Swapping residues in a minibinder against a HicA family toxin

The target, a type II toxin-antitoxin system HicA family toxin from Acidobacteriota: MSQWPATKARLVKKALFSIGWKKLRQEGTSHMILQHPKHGLYVWAFHDSVEIGPRMMKRIADKTGLTPEDL

The starting binder, 94 residues long: DNKAKELRERRLAARLDRLADKMQKLINKLDNSEDPDKEERKFKKVVRKADKALSKMDAKSKSAKFWKMVVKELEKQFRDLHKEVKAAQKAAAQ

The site includes the target's strand residues R25 to E27, H31 to I33, Y42 and V43, a loop carrying A45 to H47, and a positively charged helical patch around R55, R59 and K63. The binder meets it with helix 1, helix 3 and its loop residue D31. Every structure and every effect on binding here comes from computation, not experiment. Swaps are always in the binder, and each variant is compared with the parent sequence, meaning the best design up to that point.

1. With F66L and L81M, is binding tightened or loosened? Loosened, the prediction says, so the parent stays. In helix 3, F66 lies across target R25 to E27 and H31 to I33, while L81 rests on target R55 and R59. The variant cannot be placed reliably, so its contacts offer no explanation.

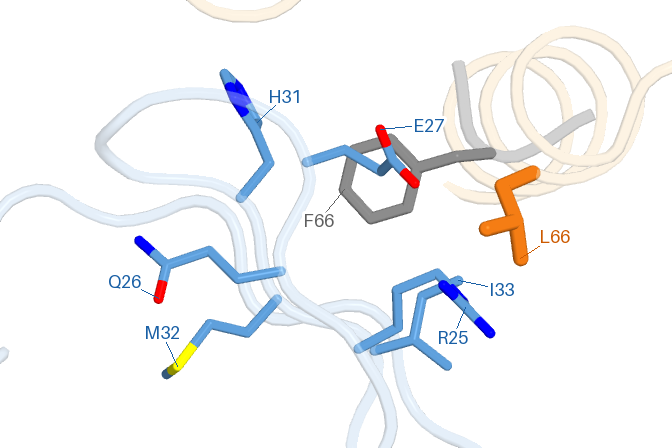
F66L beside target R25 to E27 and H31 to I33, with the old side chain gray, the new one orange and the target's residues blue. Throughout, dashed lines are the polar contacts of just the one model drawn; the description keeps to bonds found in a majority of the models.

2. Is the effect of D17N and E84R on affinity positive, negative or null? Positive, as modelled, and both swaps carry forward. N17, in helix 1, keeps the hydrogen bond to target H31. Position 84, in helix 3, trades a salt bridge with target R59 for one with target D62, despite the like charge of target K58 nearby. Binder E73 now pairs with R59, so the gain may come from rearranged charge pairs.

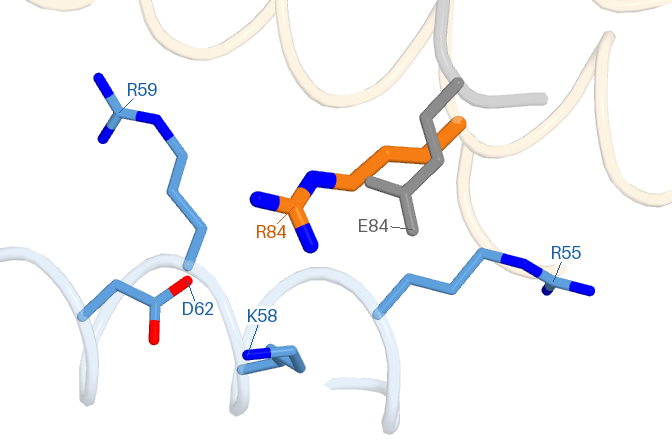
E84R with target R55, K58, R59 and D62.

3. How does the F66H, Q77R variant bind compared with the parent? Far more weakly, by prediction, and it is dropped. No trustworthy pose emerges. Histidine is smaller and more polar than the phenylalanine it replaces. Q77, in helix 3, hydrogen-bonds to target Y42 and touches target R59, which might repel an arginine.

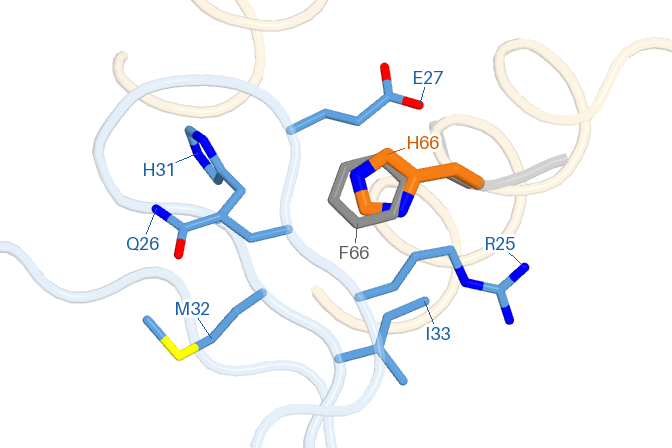
F66H, laid onto the parent's pose, with target R25 to E27 and H31 to I33.

4. Would you agree that D1N, M23L, L81I and R84D make a better binder? The prediction agrees, and this becomes the parent sequence. Positions 1 and 23 have no lasting target contact, and I81 sits on target R55 and M56 as leucine did. D84 gives up the bridge to target D62 and only grazes R55, while binder D31 loses backbone hydrogen bonds. An acid may suit this basic patch, but the contacts do not explain the gain.

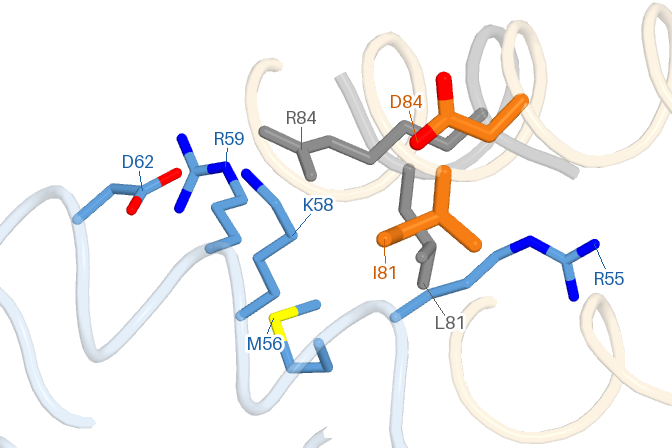
L81I and R84D with target R55, M56, K58, R59 and D62.

5. Do I27A and E73Y tighten or loosen binding? They tighten it greatly in the model, and both are kept. Position 27, in helix 1, only brushes target M56 before and after. E73, in helix 3, touches target V43 and pairs with target R59; tyrosine gives up that pairing but lies against both Y42 and V43. A broad ring on this strand is the likelier source of the gain, though the swaps are not separated.

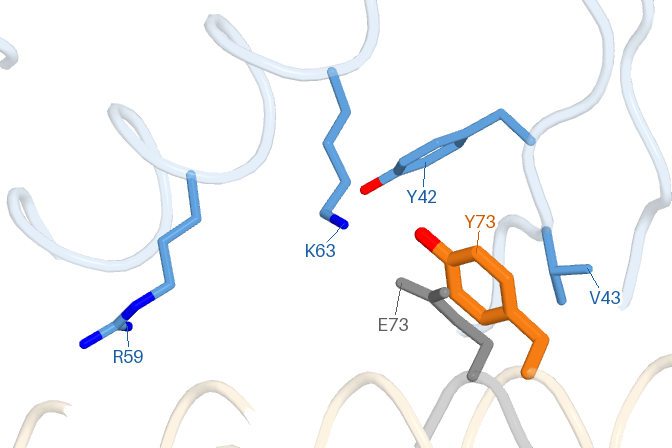
E73Y with target Y42, V43, R59 and K63.

6. What do F66L and Y73N do to affinity? Their computed effect is negative, and neither is kept. L66 holds on to target R25 and E27 but no longer reaches Q26, H31 or I33. N73 keeps target V43 and loses Y42. Both smaller side chains cover less of the strands, which probably accounts for the drop.

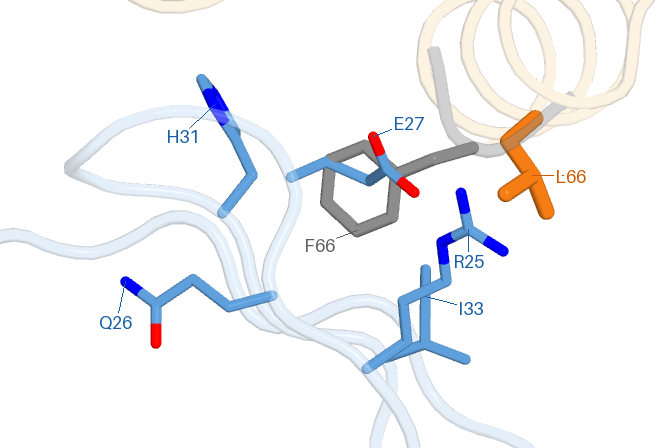
F66L with target R25, Q26, E27, H31 and I33.

7. How does the Q24E, Y73E variant compare with the parent? It is predicted to bind more weakly and is set aside. E24, in helix 1, stays on target A45 and F46 and adds hydrogen bonds to H31 and H47, but binder N17 and D21 lose hydrogen bonds in the same area. E73 regains target R59 and leaves Y42. The new polar contacts apparently fail to repay these losses.

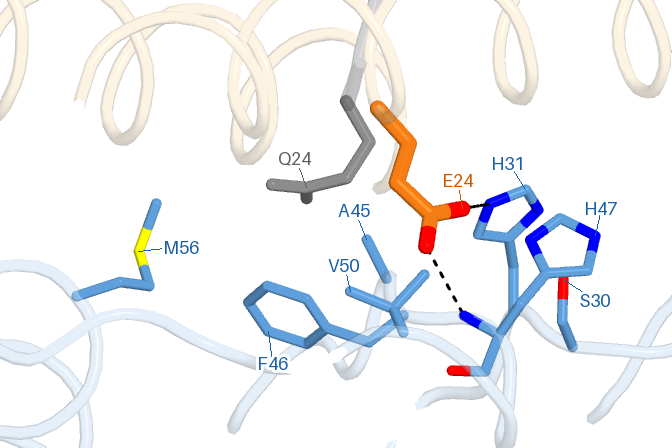
Q24E with target S30, H31, A45, F46, H47, V50 and M56.

8. Is the A20S, D31W, S63Y variant a better binder? No, it is predicted to be about equal, and the parent stands. S20, in helix 1, touches target H31 as alanine did. In the loop, W31 exchanges a salt bridge with target R59 for contact with M56 and a backbone hydrogen bond to R55. Y63, in helix 3, leans on target E27, which loses its hydrogen bonds from binder positions 63 and 67. Gains and losses may cancel.

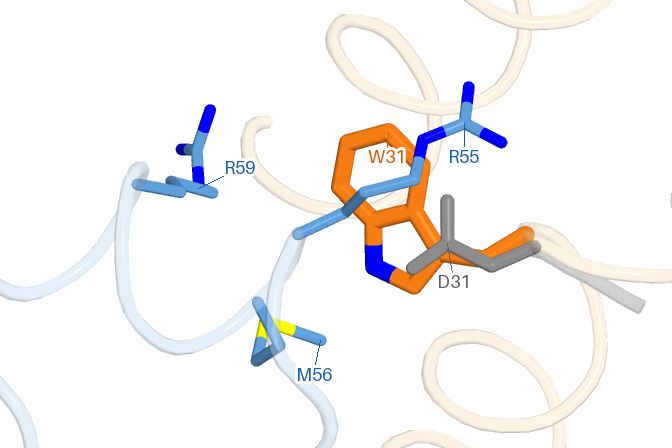
D31W with target R55, M56 and R59.

9. With A27V, K62Y and F66R, is binding tightened or loosened? Sharply loosened, according to the model, so the parent stays. V27 still only skims target M56. Y62, in helix 3, loses lysine's hold on target R25. R66 forms a salt bridge with target E27, but it leaves Q26 and H31 and brings a positive charge near R25. Binder N17 and D21 also lose hydrogen bonds. A charge pair seems a poor substitute for the ring.

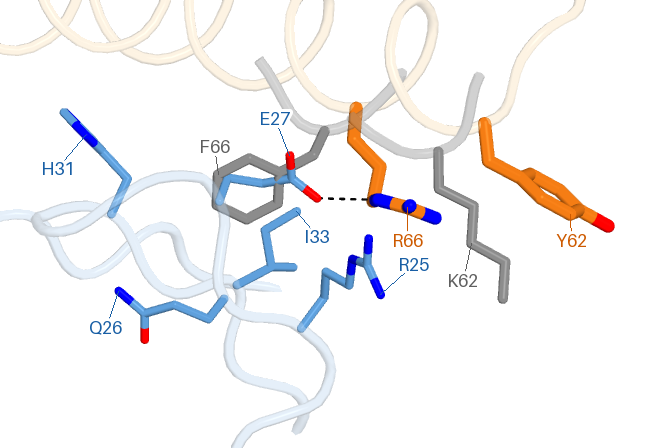
F66R and K62Y with target R25, Q26, E27, H31 and I33.

10. Is the effect of A13G, A20F, L74Y and D80R positive, negative or null? Strongly negative, as computed, and none is kept. G13 loses a faint contact with target E27 and may destabilize helix 1. F20 and Y74 both press on target H31, which loses its hydrogen bond to binder D21, suggesting crowding. In helix 3, R80 trades a salt bridge with target K63 for one with D62, and sits against the like-charged R59.

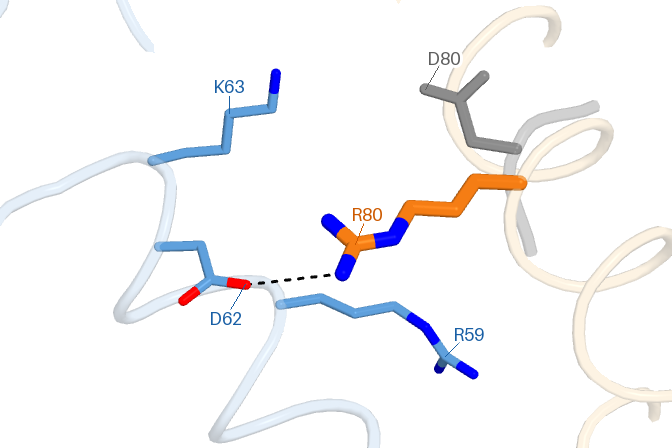
D80R with target R59, D62 and K63.

11. How does the Q24M, S63A, F66A variant bind? More weakly than the parent, by prediction, and it is discarded. M24 covers target A45 and F46 as glutamine did. A63 cannot hydrogen-bond to target E27, and A66 reaches only R25 and E27. Binder W67, M69 and V70 pick up contacts, but evidently too little to compensate.

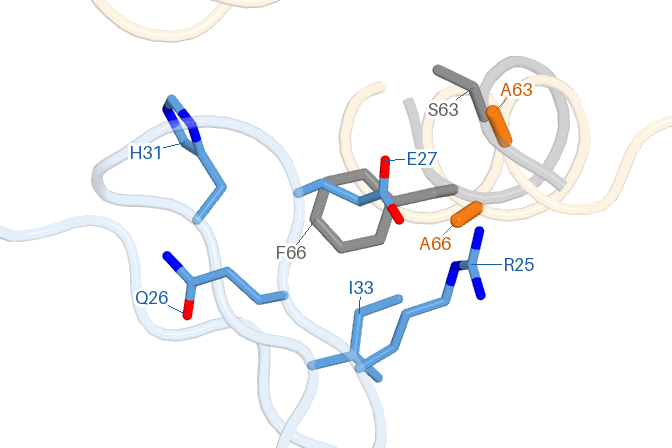
F66A and S63A with target R25, Q26, E27, H31 and I33.

12. Would you agree that D21E, S63M, F66H and I81A improve the binder? The prediction disagrees: binding is far worse, and the parent stands. D21, in helix 1, hydrogen-bonds to target S30, H31 and H47, whereas the longer E21 keeps only H47. M63 touches target E27 without a hydrogen bond, H66 loses Q26 and H31, and A81 loses M56. With so many losses, no one swap can be blamed.

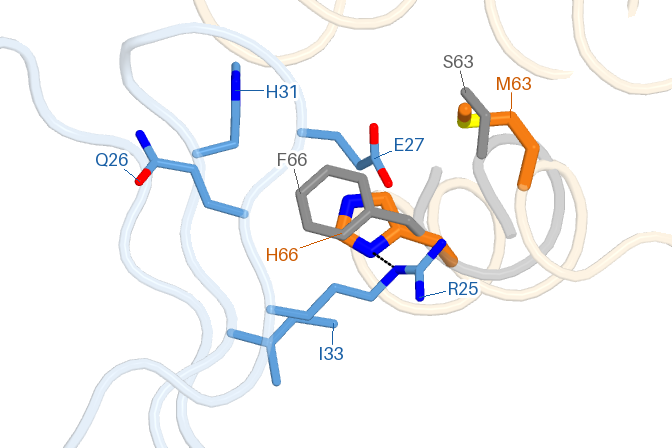
F66H and S63M with target R25, Q26, E27, H31 and I33.

13. Do D21S and L74F tighten or loosen binding? The model has them loosening it greatly, so both are dropped. S21 replaces aspartate's network with just a backbone hydrogen bond to target H31. F74, in helix 3, reaches target H31, V43 and A45, where leucine hardly met A45. Either the lost network or the added bulk could outweigh that extra contact.

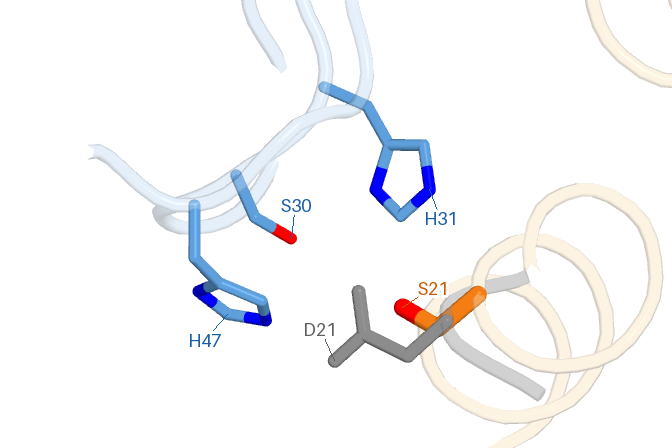
D21S with target S30, H31 and H47.

14. What is the effect of D31A and F66H on affinity? Strongly negative, as predicted, and the parent is unchanged. A31 loses the salt bridge to target R59 and scarcely meets R55. H66 keeps most of phenylalanine's contacts but hydrogen-bonds to the backbone of target H31 instead of resting on that residue. Since an earlier variant tolerates tryptophan at 31, lost packing may matter more than lost charge.

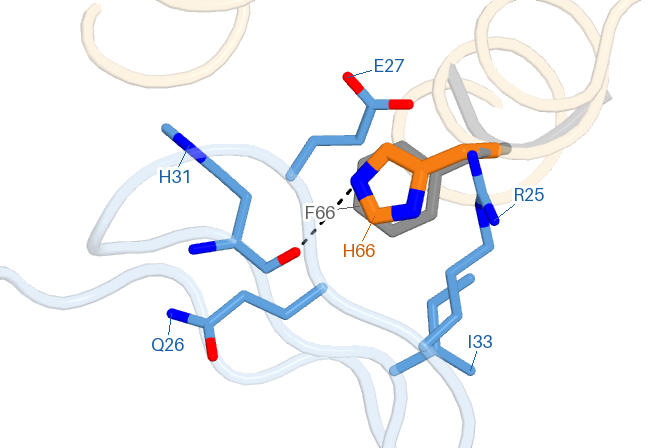
F66H with target R25, Q26, E27, H31 and I33.

15. How does the A13R, A27L, K62S, S63E variant compare with the parent? Its modelled binding is weaker, and it is not kept. R13 finds no stable partner, and L27 only grazes target M56. S62 keeps a backbone hydrogen bond to target R25 but loses lysine's packing. E63 puts an acid near target E27, a plausible source of repulsion, and the hydrogen bonds to E27 from binder positions 63 and 67 disappear.

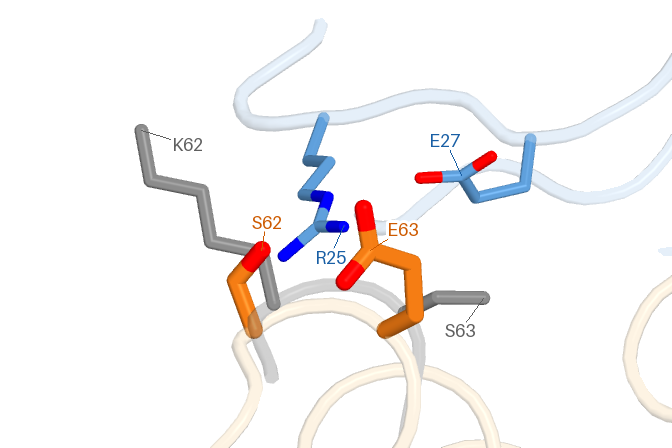
K62S and S63E with target R25 and E27.

16. Do Q24F and I81R make a better binder? No, a far worse one by prediction, and the parent stays. Q24 lies on target A45 and F46, and I81 on target M56 and R59. The variant's position is too uncertain to read contacts from, though a ring might crowd the loop and an arginine might be repelled by the basic helix.

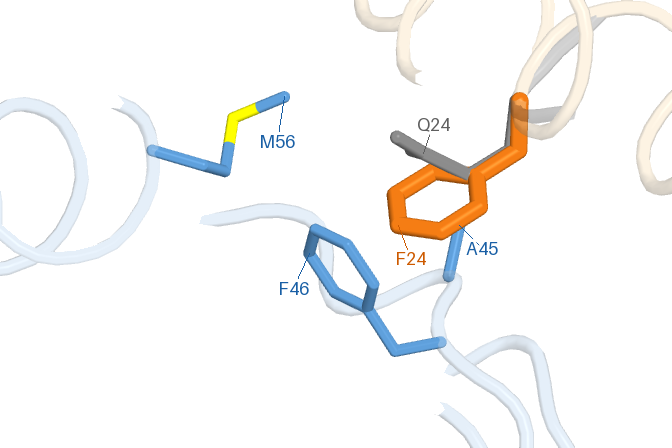
Q24F, laid onto the parent's pose, with target A45, F46 and M56.

17. With K5F, E9Q and K76S, is binding tightened or loosened? Tightened, in the model, and all three carry forward. Positions 5 and 9, in helix 1, have no regular target contact before or after. In helix 3, K76 sits near the like-charged target K63; serine removes that charge and hydrogen-bonds to target R59. This may explain the gain, even though binder D31 and D84 lose their salt bridges to R59.

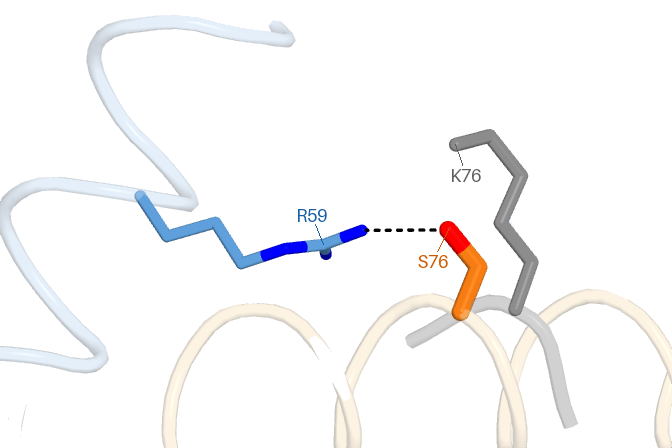
K76S with target R59.

The best design comes from variant 17 and carries D1N, K5F, E9Q, D17N, M23L, I27A, E73Y, K76S, L81I and E84D. It has a confidently modelled interface and is predicted to bind far better than the start.

Its sequence: NNKAFELRQRRLAARLNRLADKLQKLANKLDNSEDPDKEERKFKKVVRKADKALSKMDAKSKSAKFWKMVVKYLESQFRDIHKDVKAAQKAAAQ

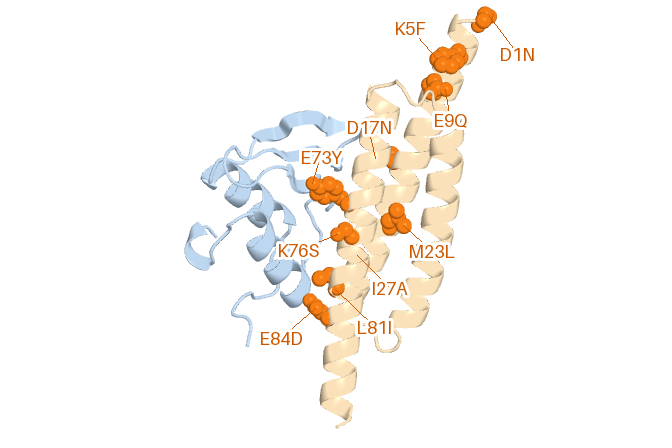
The whole final complex, with the target pale blue, the binder pale orange and the side chains that differ from the start as orange spheres.

What does this target want? Swaps always come in groups here, so advice on single positions is inference. On the target's strands, the predictions favor two aromatic rings: binder F66 across R25 to E27, H31 and I33, and binder Y73 on Y42 and V43. Every variant that replaces either ring fares worse. Around target H31 and H47, they favor the short acid D21, supported by N17, with Q24 against target A45 and F46. Binder S63 and W67 hydrogen-bond to target E27, although one variant loses both bonds at no net predicted cost.

Facing the target's basic helix, the predictions favor a small polar residue at 76, an acid at 80, a hydrophobic isoleucine at 81, and a side chain at 31 that can rest on target R55. They count against positive charge at 76, 77, 80 and 81, aromatic bulk at 24 and 74, and giving up broad ring contact to gain a salt bridge.